# Side chains at the interface of a RimM minibinder

The starting design is a 74-residue, three-helix minibinder that lays helices 1 and 3 against ribosome maturation factor RimM from Prochlorococcus marinus. All structures and binding changes described here are computational predictions, not observations.

Target sequence: MIIKNEWLIVGFITSCHGINGQLKVKSLSDFEERFLKPGMRWLQKESEHPSKIELISGFKQPGKEIFIVKFKGINTRNHAEQLKKCKLLVKSDKLPKLKKEEFHLLELIDLEVKTLENDELKIIGKVINLENEKNNLLIIELFKNQKKVLIPFVKEIVPLVDIKNNFLIINPPNGLLEL

Starting design: MEYVIQVLGNFIEAYARRLGKFSDAEVRRIRQQLGDHLRALVRANAGLSEKELAQIPANAQVEFAREVKALAEQ

Co-folded model of the target and the binder:
């Protein structure tokens, strides 16, 4: 069972932009409006409780998959530096409802991927994307060699997804990860 | 079981396209062949438990993917 109280991650603040408090955000959402439409957003540093912030404006950097955003009250580079590495969140009531066992792309990105080896859970990679619009295939990047592998998103291969603790477990048939 | 077979079909389709050696028609045929194969395997093993049956499509797809790769390399 996945319990997602009220927050959804839509982006990640990577760096400062300029000297007037703007920030670069890596998008984790299919909806560009998350970074363009003014309104309330939430920031979470590490595992602290999210705090409110107001998006004033944003635009997509031409030729890049990065958005430049401006938040109310963040007017200098020094202020912006405090927000680096924060997750950008929205409340879950602003997203389409998800069925139990159905996962939205945003919940799956950056989950740690673990497998059971010798009775121990071993971290082997992270989810970086989904292959198709039906969310049937995970794209996982393996840490050991940076290889991107396709994993069918079925219970037989992915028996556990734990959004709250930021991981999932795979039980792949022999040879799947080497394809 | 049909849902699992559909997802594994999506897998073989994506895998075959990434090899870059097959036309769209060939990819569709490969997907259909996997689906037919998996359904036949499930029927042939109807005496197995649910847990045992659930493993058969996943295991068989890896073998099928290796054969698709071998075809691409000819």
């Amino acid at each position: 069972m996945i319990i997602k109280n009220e927050w959804l991650i839509v982006g990640f603040i990577t760096s400062c932009h300029g000297i007037n408090g703007q920030l670069k955000v890596k998008s984790l959402s299919d909806f560009e409006e998350r970074f363009l439409k003014p309104g309330m957003r939430w920031l979470q540093k590490e595992s602290e409780h999210p705090s409110k912030i107001e998006l004033i404006s944003g635009f997509k950097q031409p030729g890049k998959e990065i958005f430049i955003v401006k938040f109310k009250g963040i007017n200098t580079r020094n202020h912006a530096e405090q927000l680096k590495k924060c997750k950008l969140l929205v409340k879950s009531d602003k997203l389409p409802k998800l069925k139990k066992e159905e996962f939205h792309l945003l919940e799956l990105i950056d989950l740690e991927v673990k497998t059971l080896e010798n009775d121990e859970l071993k971290i082997i990679g992270k989810v970086i994307n989904l292959e198709n619009e039906k969310n049937n295939l995970l794209i996982i990047e393996l840490f050991k060699n940076q290889k991107k592998v396709l994993i069918p998103f079925v219970k037989e291969i992915v028996p556990l997804v734990d959004i709250k603790n930021n991981f999932l477990i795979i039980n792949p048939p022999n040879g799947l990860l080497e394809l | 079981m049909e849902y699992v077979i559909q997802v594994l079909g999506n897998f073989i389709e994506a895998y075959a396209r990434r090899l870059g050696k097959f036309s769209d028609a060939e990819v569709r045929r490969i997907r259909q062949q996997l689906g037919d194969h998996l359904r036949a395997l499930v029927r042939a093993n109807a005496g197995l438990s649910e847990k045992e049956l659930a493993q058969i499509p996943a295991n068989a797809q890896v073998e099928f993917a290796r054969e698709v790769k071998a075809l691409a390399e000819q």

On binder helix 1, Val4, Val7 and Leu8 cover the target's Pro152 and Val154, while Phe11 sits among target Leu150, Pro152, Leu176 and Leu179. Binder Asn10 hydrogen-bonds to target Asn136, and binder Arg18 forms a salt bridge with target Glu131. Helix 3 rests Ala54, Ala58, Val62 and Ala65 against the target's Glu156, Ile157 and C-terminal stretch.

Each mutant is made from, and compared with, the best design so far, called the parent. All substitutions are in the binder.

## V4Y+E67R

Does V4Y+E67R favour or disfavour binding? It is predicted to favour binding, and this mutant becomes the parent.

Tyr4 keeps valine's contact with target Val154 and also reaches target Glu156. Position 67, on helix 3, makes no lasting contact as either residue. The ring's extra reach is a plausible explanation, although the two substitutions are not tested separately.

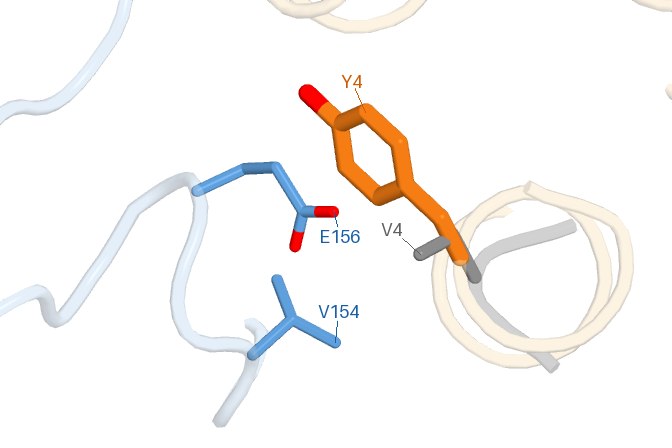
V4Y beside target Val154 and Glu156, with the old side chain gray, the new one orange and target residues blue. Only one of the repeated predictions is pictured each time, with dashes for its possible hydrogen bonds; the text goes by what most predictions agree on, which may be fewer bonds.

## H37K

How does H37K alter the interaction with the target? The predicted interaction is greatly enhanced, and Lys37 is carried forward.

Neither histidine nor lysine at this helix 2 position holds a contact with the target. The binder settles into a different pose, so the effect may be indirect, but the contacts do not explain it.

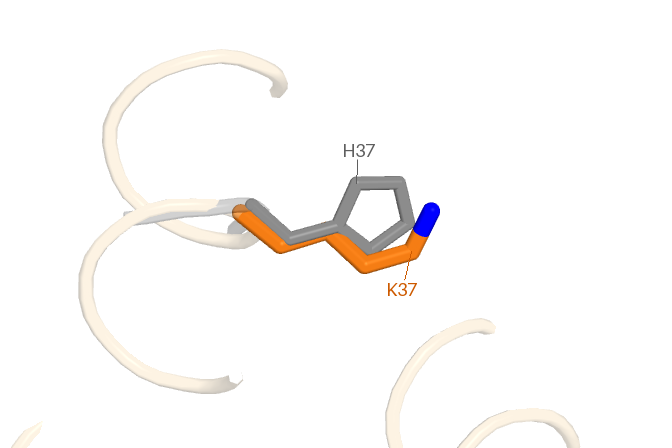
H37K, with no target residue near enough to be drawn.

## L8Y+F11S

Does L8Y+F11S improve or worsen binding? It worsens predicted binding sharply, so the parent stays.

In the parent, Leu8 rests on target Pro152, and Phe11 lies between that proline and the target's nearby leucines. The mutant cannot be placed reliably on the target. Serine removes a large nonpolar surface while tyrosine adds bulk one turn away, and either could spoil the fit.

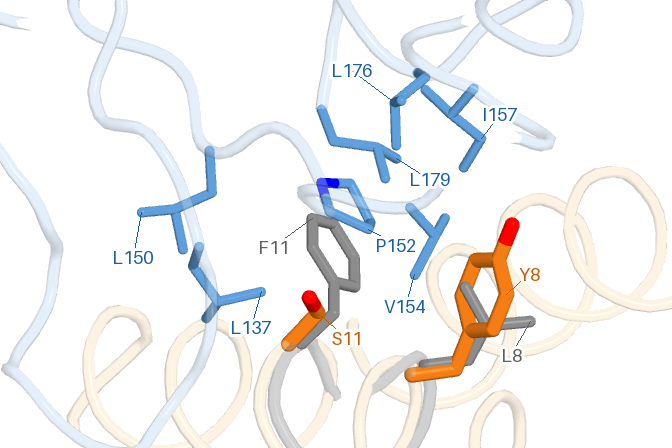
L8Y+F11S laid onto the parent's pose, with target Leu137, Leu150, Pro152, Val154, Ile157, Leu176 and Leu179.

## Y4L+N10D

Does Y4L+N10D make a weaker binder or a stronger one? A much weaker one is predicted, and neither substitution is kept.

Leu4 still touches target Val154 and Glu156. The pose shifts, and position 10 leaves target Leu137, which binder Phe11 picks up. Asp10 instead forms a salt bridge with target Lys134 and a hydrogen bond with target Asn136. New polar bonds need not be a net gain, since a charged group must shed water to make them.

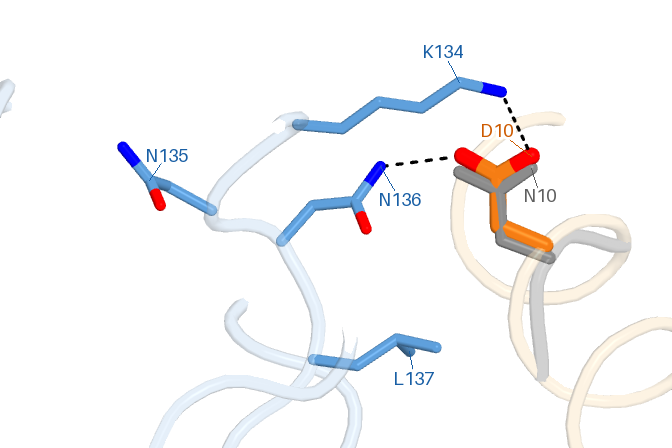
N10D beside target Lys134, Asn135, Asn136 and Leu137.

## F11H+Y15Q

Does F11H+Y15Q retain, exceed or fall short of the parent's binding? It falls far short in the prediction and is set aside.

The parent's Phe11 and Tyr15 both touch target Leu179, with Phe11 extending across the neighbouring hydrophobic patch. No dependable pose emerges for the mutant. Both replacements are smaller and more polar, which probably suits this leucine-rich surface poorly.

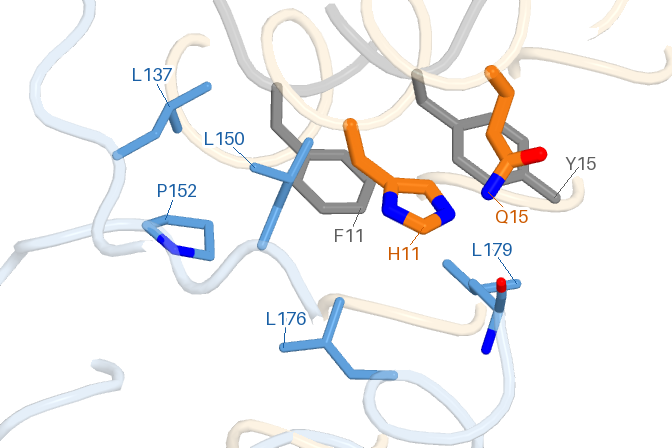
F11H+Y15Q laid onto the parent's pose, with target Leu137, Leu150, Pro152, Leu176 and Leu179.

## N10L+R18F

Does N10L+R18F raise binding? It doesn't; computed binding drops steeply, and the parent stands.

The parent's Asn10 lies against target Leu137, while its Arg18 pairs with target Glu131 and leans on target Leu150. Phenylalanine cannot make that salt bridge, and leucine offers no hydrogen-bonding group to the nearby polar loop. Either may matter, but the mutant's placement is too uncertain to tell.

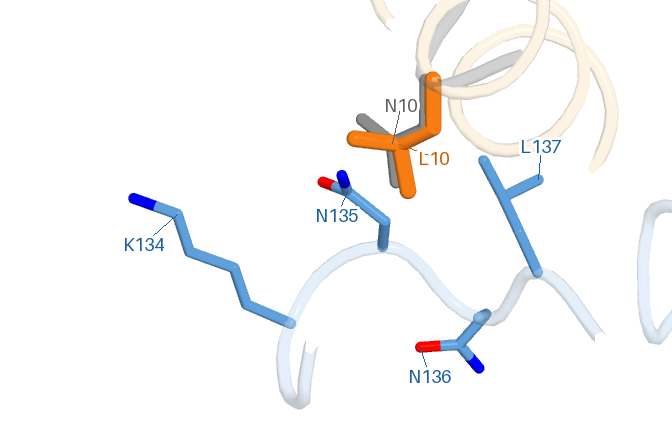
N10L laid onto the parent's pose, with target Lys134, Asn135, Asn136 and Leu137.

## V7R+L8P

Is binding favoured or disfavoured by V7R+L8P? It is strongly disfavoured in the model, so the pair is dropped.

The parent's Val7 fits against target Asn136, Pro152 and Val154, and its Leu8 shares Pro152. The mutant finds no well-defined position. Arginine puts a long, charged chain where a compact one sat, and proline removes a backbone hydrogen bond within helix 1, so both packing and helix shape may suffer.

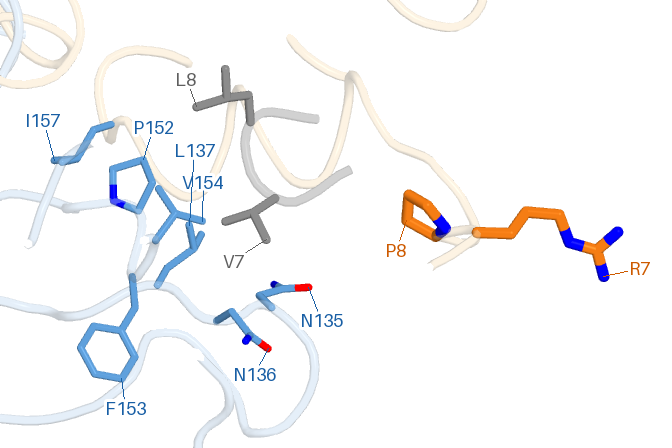
V7R+L8P laid onto the parent's pose, with target Asn135, Asn136, Leu137, Pro152, Phe153, Val154 and Ile157.

## L8F+F11R

What does L8F+F11R do to the interaction? The modelled interaction is greatly diminished, and the parent is unchanged.

Both original side chains meet target Pro152, and how their replacements sit is unresolved. Arginine brings a charge to the target leucines around position 11. Phenylalanine keeps position 8 hydrophobic but may be too broad for it.

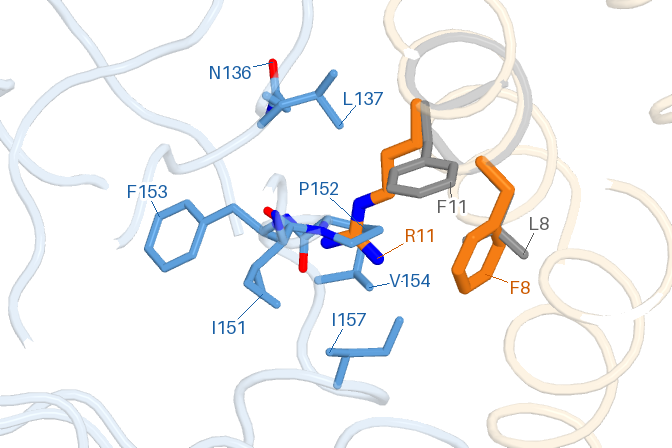
L8F+F11R laid onto the parent's pose, with target Asn136, Leu137, Ile151, Pro152, Phe153, Val154 and Ile157.

## Y4L+A58M

Is binding better or worse with Y4L+A58M? It is predicted to be worse, and the mutant is not kept.

On helix 3, the parent's Ala58 touches target Pro173, and Met58 extends to target Glu156 and Ile157 as well. Leu4 keeps tyrosine's partners, target Val154 and Glu156. More contact does not ensure a better fit: methionine may crowd the interface, or leucine may cover its partners less well than a ring.

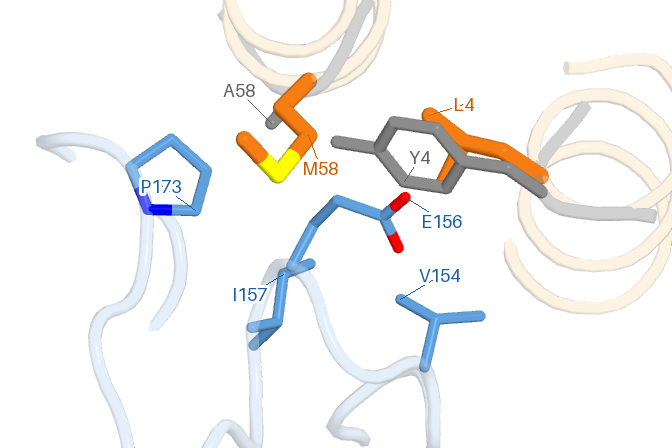
Y4L+A58M beside target Val154, Glu156, Ile157 and Pro173.

## N10D

Is the binder weaker or stronger with N10D alone? It is expected to be weaker, so Asn10 stays.

The pose shifts again, and Asp10 trades target Leu137 for packing with target Lys134 and Asn136, hydrogen-bonding to the latter. There is no salt bridge this time. The charge may cost more to remove from water than these contacts repay. The loss is smaller than with Y4L+N10D, suggesting that Y4L adds a penalty there.

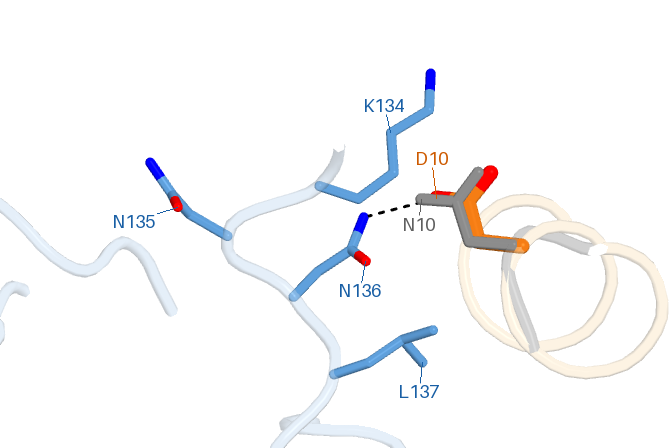
N10D with target Lys134, Asn135, Asn136 and Leu137.

## L8Y

Does L8Y match, exceed or fall short of the parent? Its predicted binding falls far short, and Leu8 remains.

Tyr8 keeps target Pro152 and adds target Ile157. Elsewhere, binder Tyr4 gains a hydrogen bond to target Glu156, binder Phe11 reaches target Leu137, and binder Ala58 swaps target Pro173 for Ile157. That swap suggests the larger side chain disturbs the seating of helix 3, though the contacts hardly explain so large a loss. The result also means F11S cannot take sole blame for L8Y+F11S.

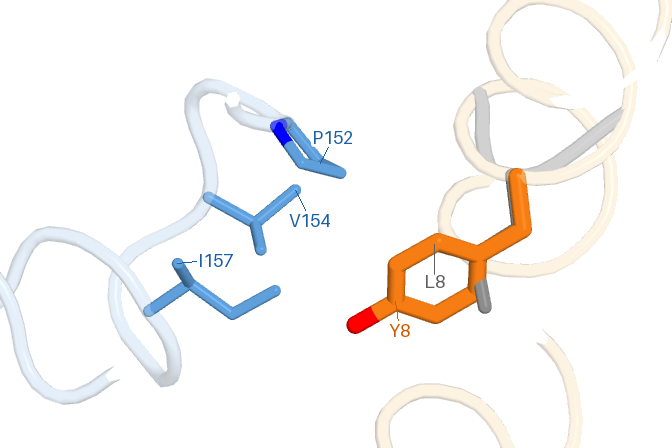
L8Y with the parent laid onto the mutant's pose, beside target Pro152, Val154 and Ile157.

## L48K+Q61M

Does L48K+Q61M raise binding? It does in the prediction, and this mutant becomes the parent.

Position 48, in a loop, has no persistent target contact before or after. On helix 3, Gln61 grazes target Pro152 and Leu176, and Met61 only brushes Leu176. Methionine may suit those nonpolar surroundings, and lysine a loop open to water, but such faint contacts neither explain the gain nor single out its source.

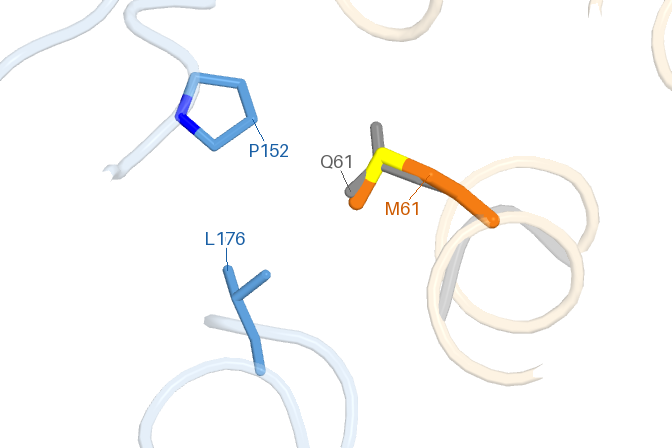
Q61M beside target Pro152 and Leu176.

## F11R

Does F11R alone favour or disfavour binding? It heavily disfavours modelled binding, so Phe11 is retained.

In this parent, Phe11 nestles among target Leu137, Leu150, Pro152, Leu176 and Leu179. Arg11 hydrogen-bonds to the backbone of Leu150 and Leu176 but packs only against Leu150. Along the helix, binder Asn10 loses target Leu137, and binder Ala14 and Arg18 lose target Glu131, salt bridge included. The phenyl ring appears both to fill the hydrophobic patch and to hold its neighbours in place.

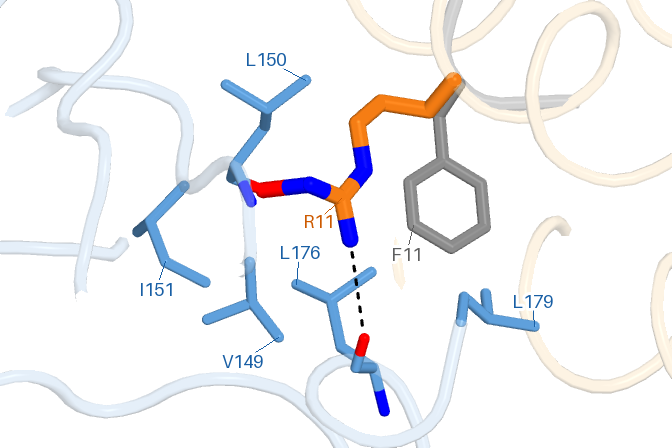
F11R with the parent laid onto the mutant's pose, beside target Val149, Leu150, Ile151, Leu176 and Leu179.

## Y4L+F11Q

How does Y4L+F11Q change the interaction? The computed interaction is much diminished, and the parent is kept.

Leu4 again holds target Val154 and Glu156. Gln11 keeps target Leu137, Leu150 and Pro152 and hydrogen-bonds to the Leu150 backbone, but loses target Leu176 and Leu179. As with arginine, a backbone hydrogen bond seems a poor exchange for nonpolar packing, although Y4L may share the cost.

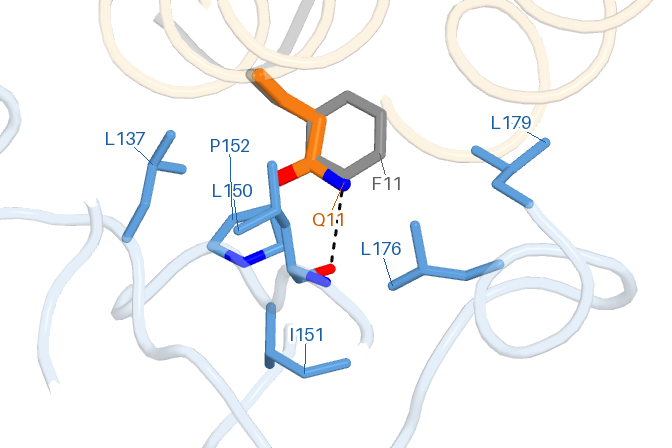
F11Q beside target Leu137, Leu150, Ile151, Pro152, Leu176 and Leu179.

## Y4A+R18I

Does Y4A+R18I improve or worsen binding? It worsens predicted binding and is not carried forward.

Ala4 scarcely reaches target Val154 and Glu156. Ile18 gives up the salt bridge to target Glu131 and only skims target Leu150. Binder Tyr3 and Ala54 also lose target Val154 and Glu156, respectively. Binder Gln55 gains a hydrogen bond to the target's Glu156 backbone and binder Ala58 meets target Ile157, apparently too little to offset thinner contact at both ends of helix 1.

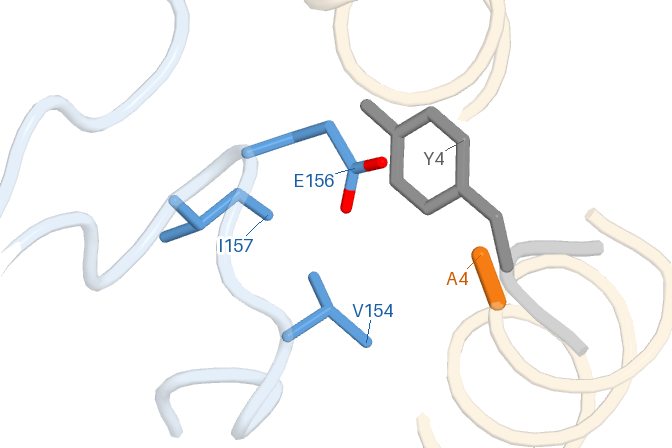
Y4A beside target Val154, Glu156 and Ile157.

## V4Y+H37K+L48K+Q61M+E67R

The best design overall carries these five substitutions. It has a confidently modelled interface and is predicted to bind far better than the start.

Final design: MEYYIQVLGNFIEAYARRLGKFSDAEVRRIRQQLGDKLRALVRANAGKSEKELAQIPANAMVEFARRVKALAEQ

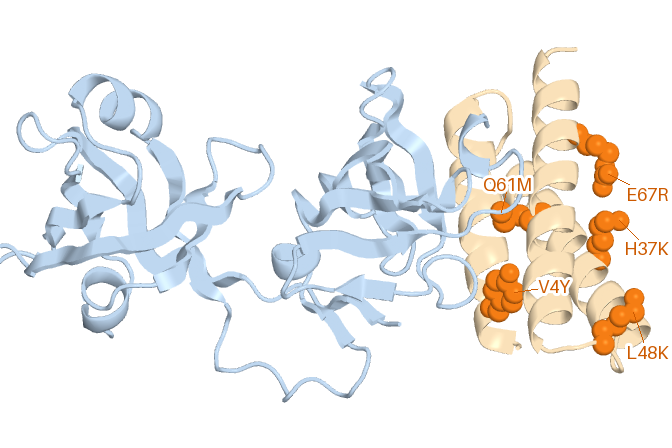
The final complex, with the target pale blue, the binder pale orange and the side chains that differ from the start as orange spheres.

## What this target wants from a binder

The predictions favour a hydrophobic centre on binder helix 1, with Phe11 among the target's leucines and the aliphatic Val7 and Leu8 against target Pro152. Arginine at 11 and tyrosine at 8 are each very costly alone. Every mutant with a polar residue at 11 fares much worse, as does the one combining Arg7 with Pro8.

Around that centre, they favour tyrosine at binder position 4 over target Val154 and Glu156, neutral asparagine rather than aspartate at 10, and arginine at 18 opposite target Glu131. Binder Tyr15 and the small nonpolar Ala58, Val62 and Ala65 cover the target's C-terminal stretch. The evidence at 4, 7, 15, 18 and 58 comes only from paired substitutions, and 62 and 65 are untested.

Away from the main contacts, the predictions favour Lys37 and the pairing of Lys48 with Met61, for reasons that remain unclear. At the interface, they argue against adding bulk at position 8 or giving up nonpolar packing for an extra hydrogen bond.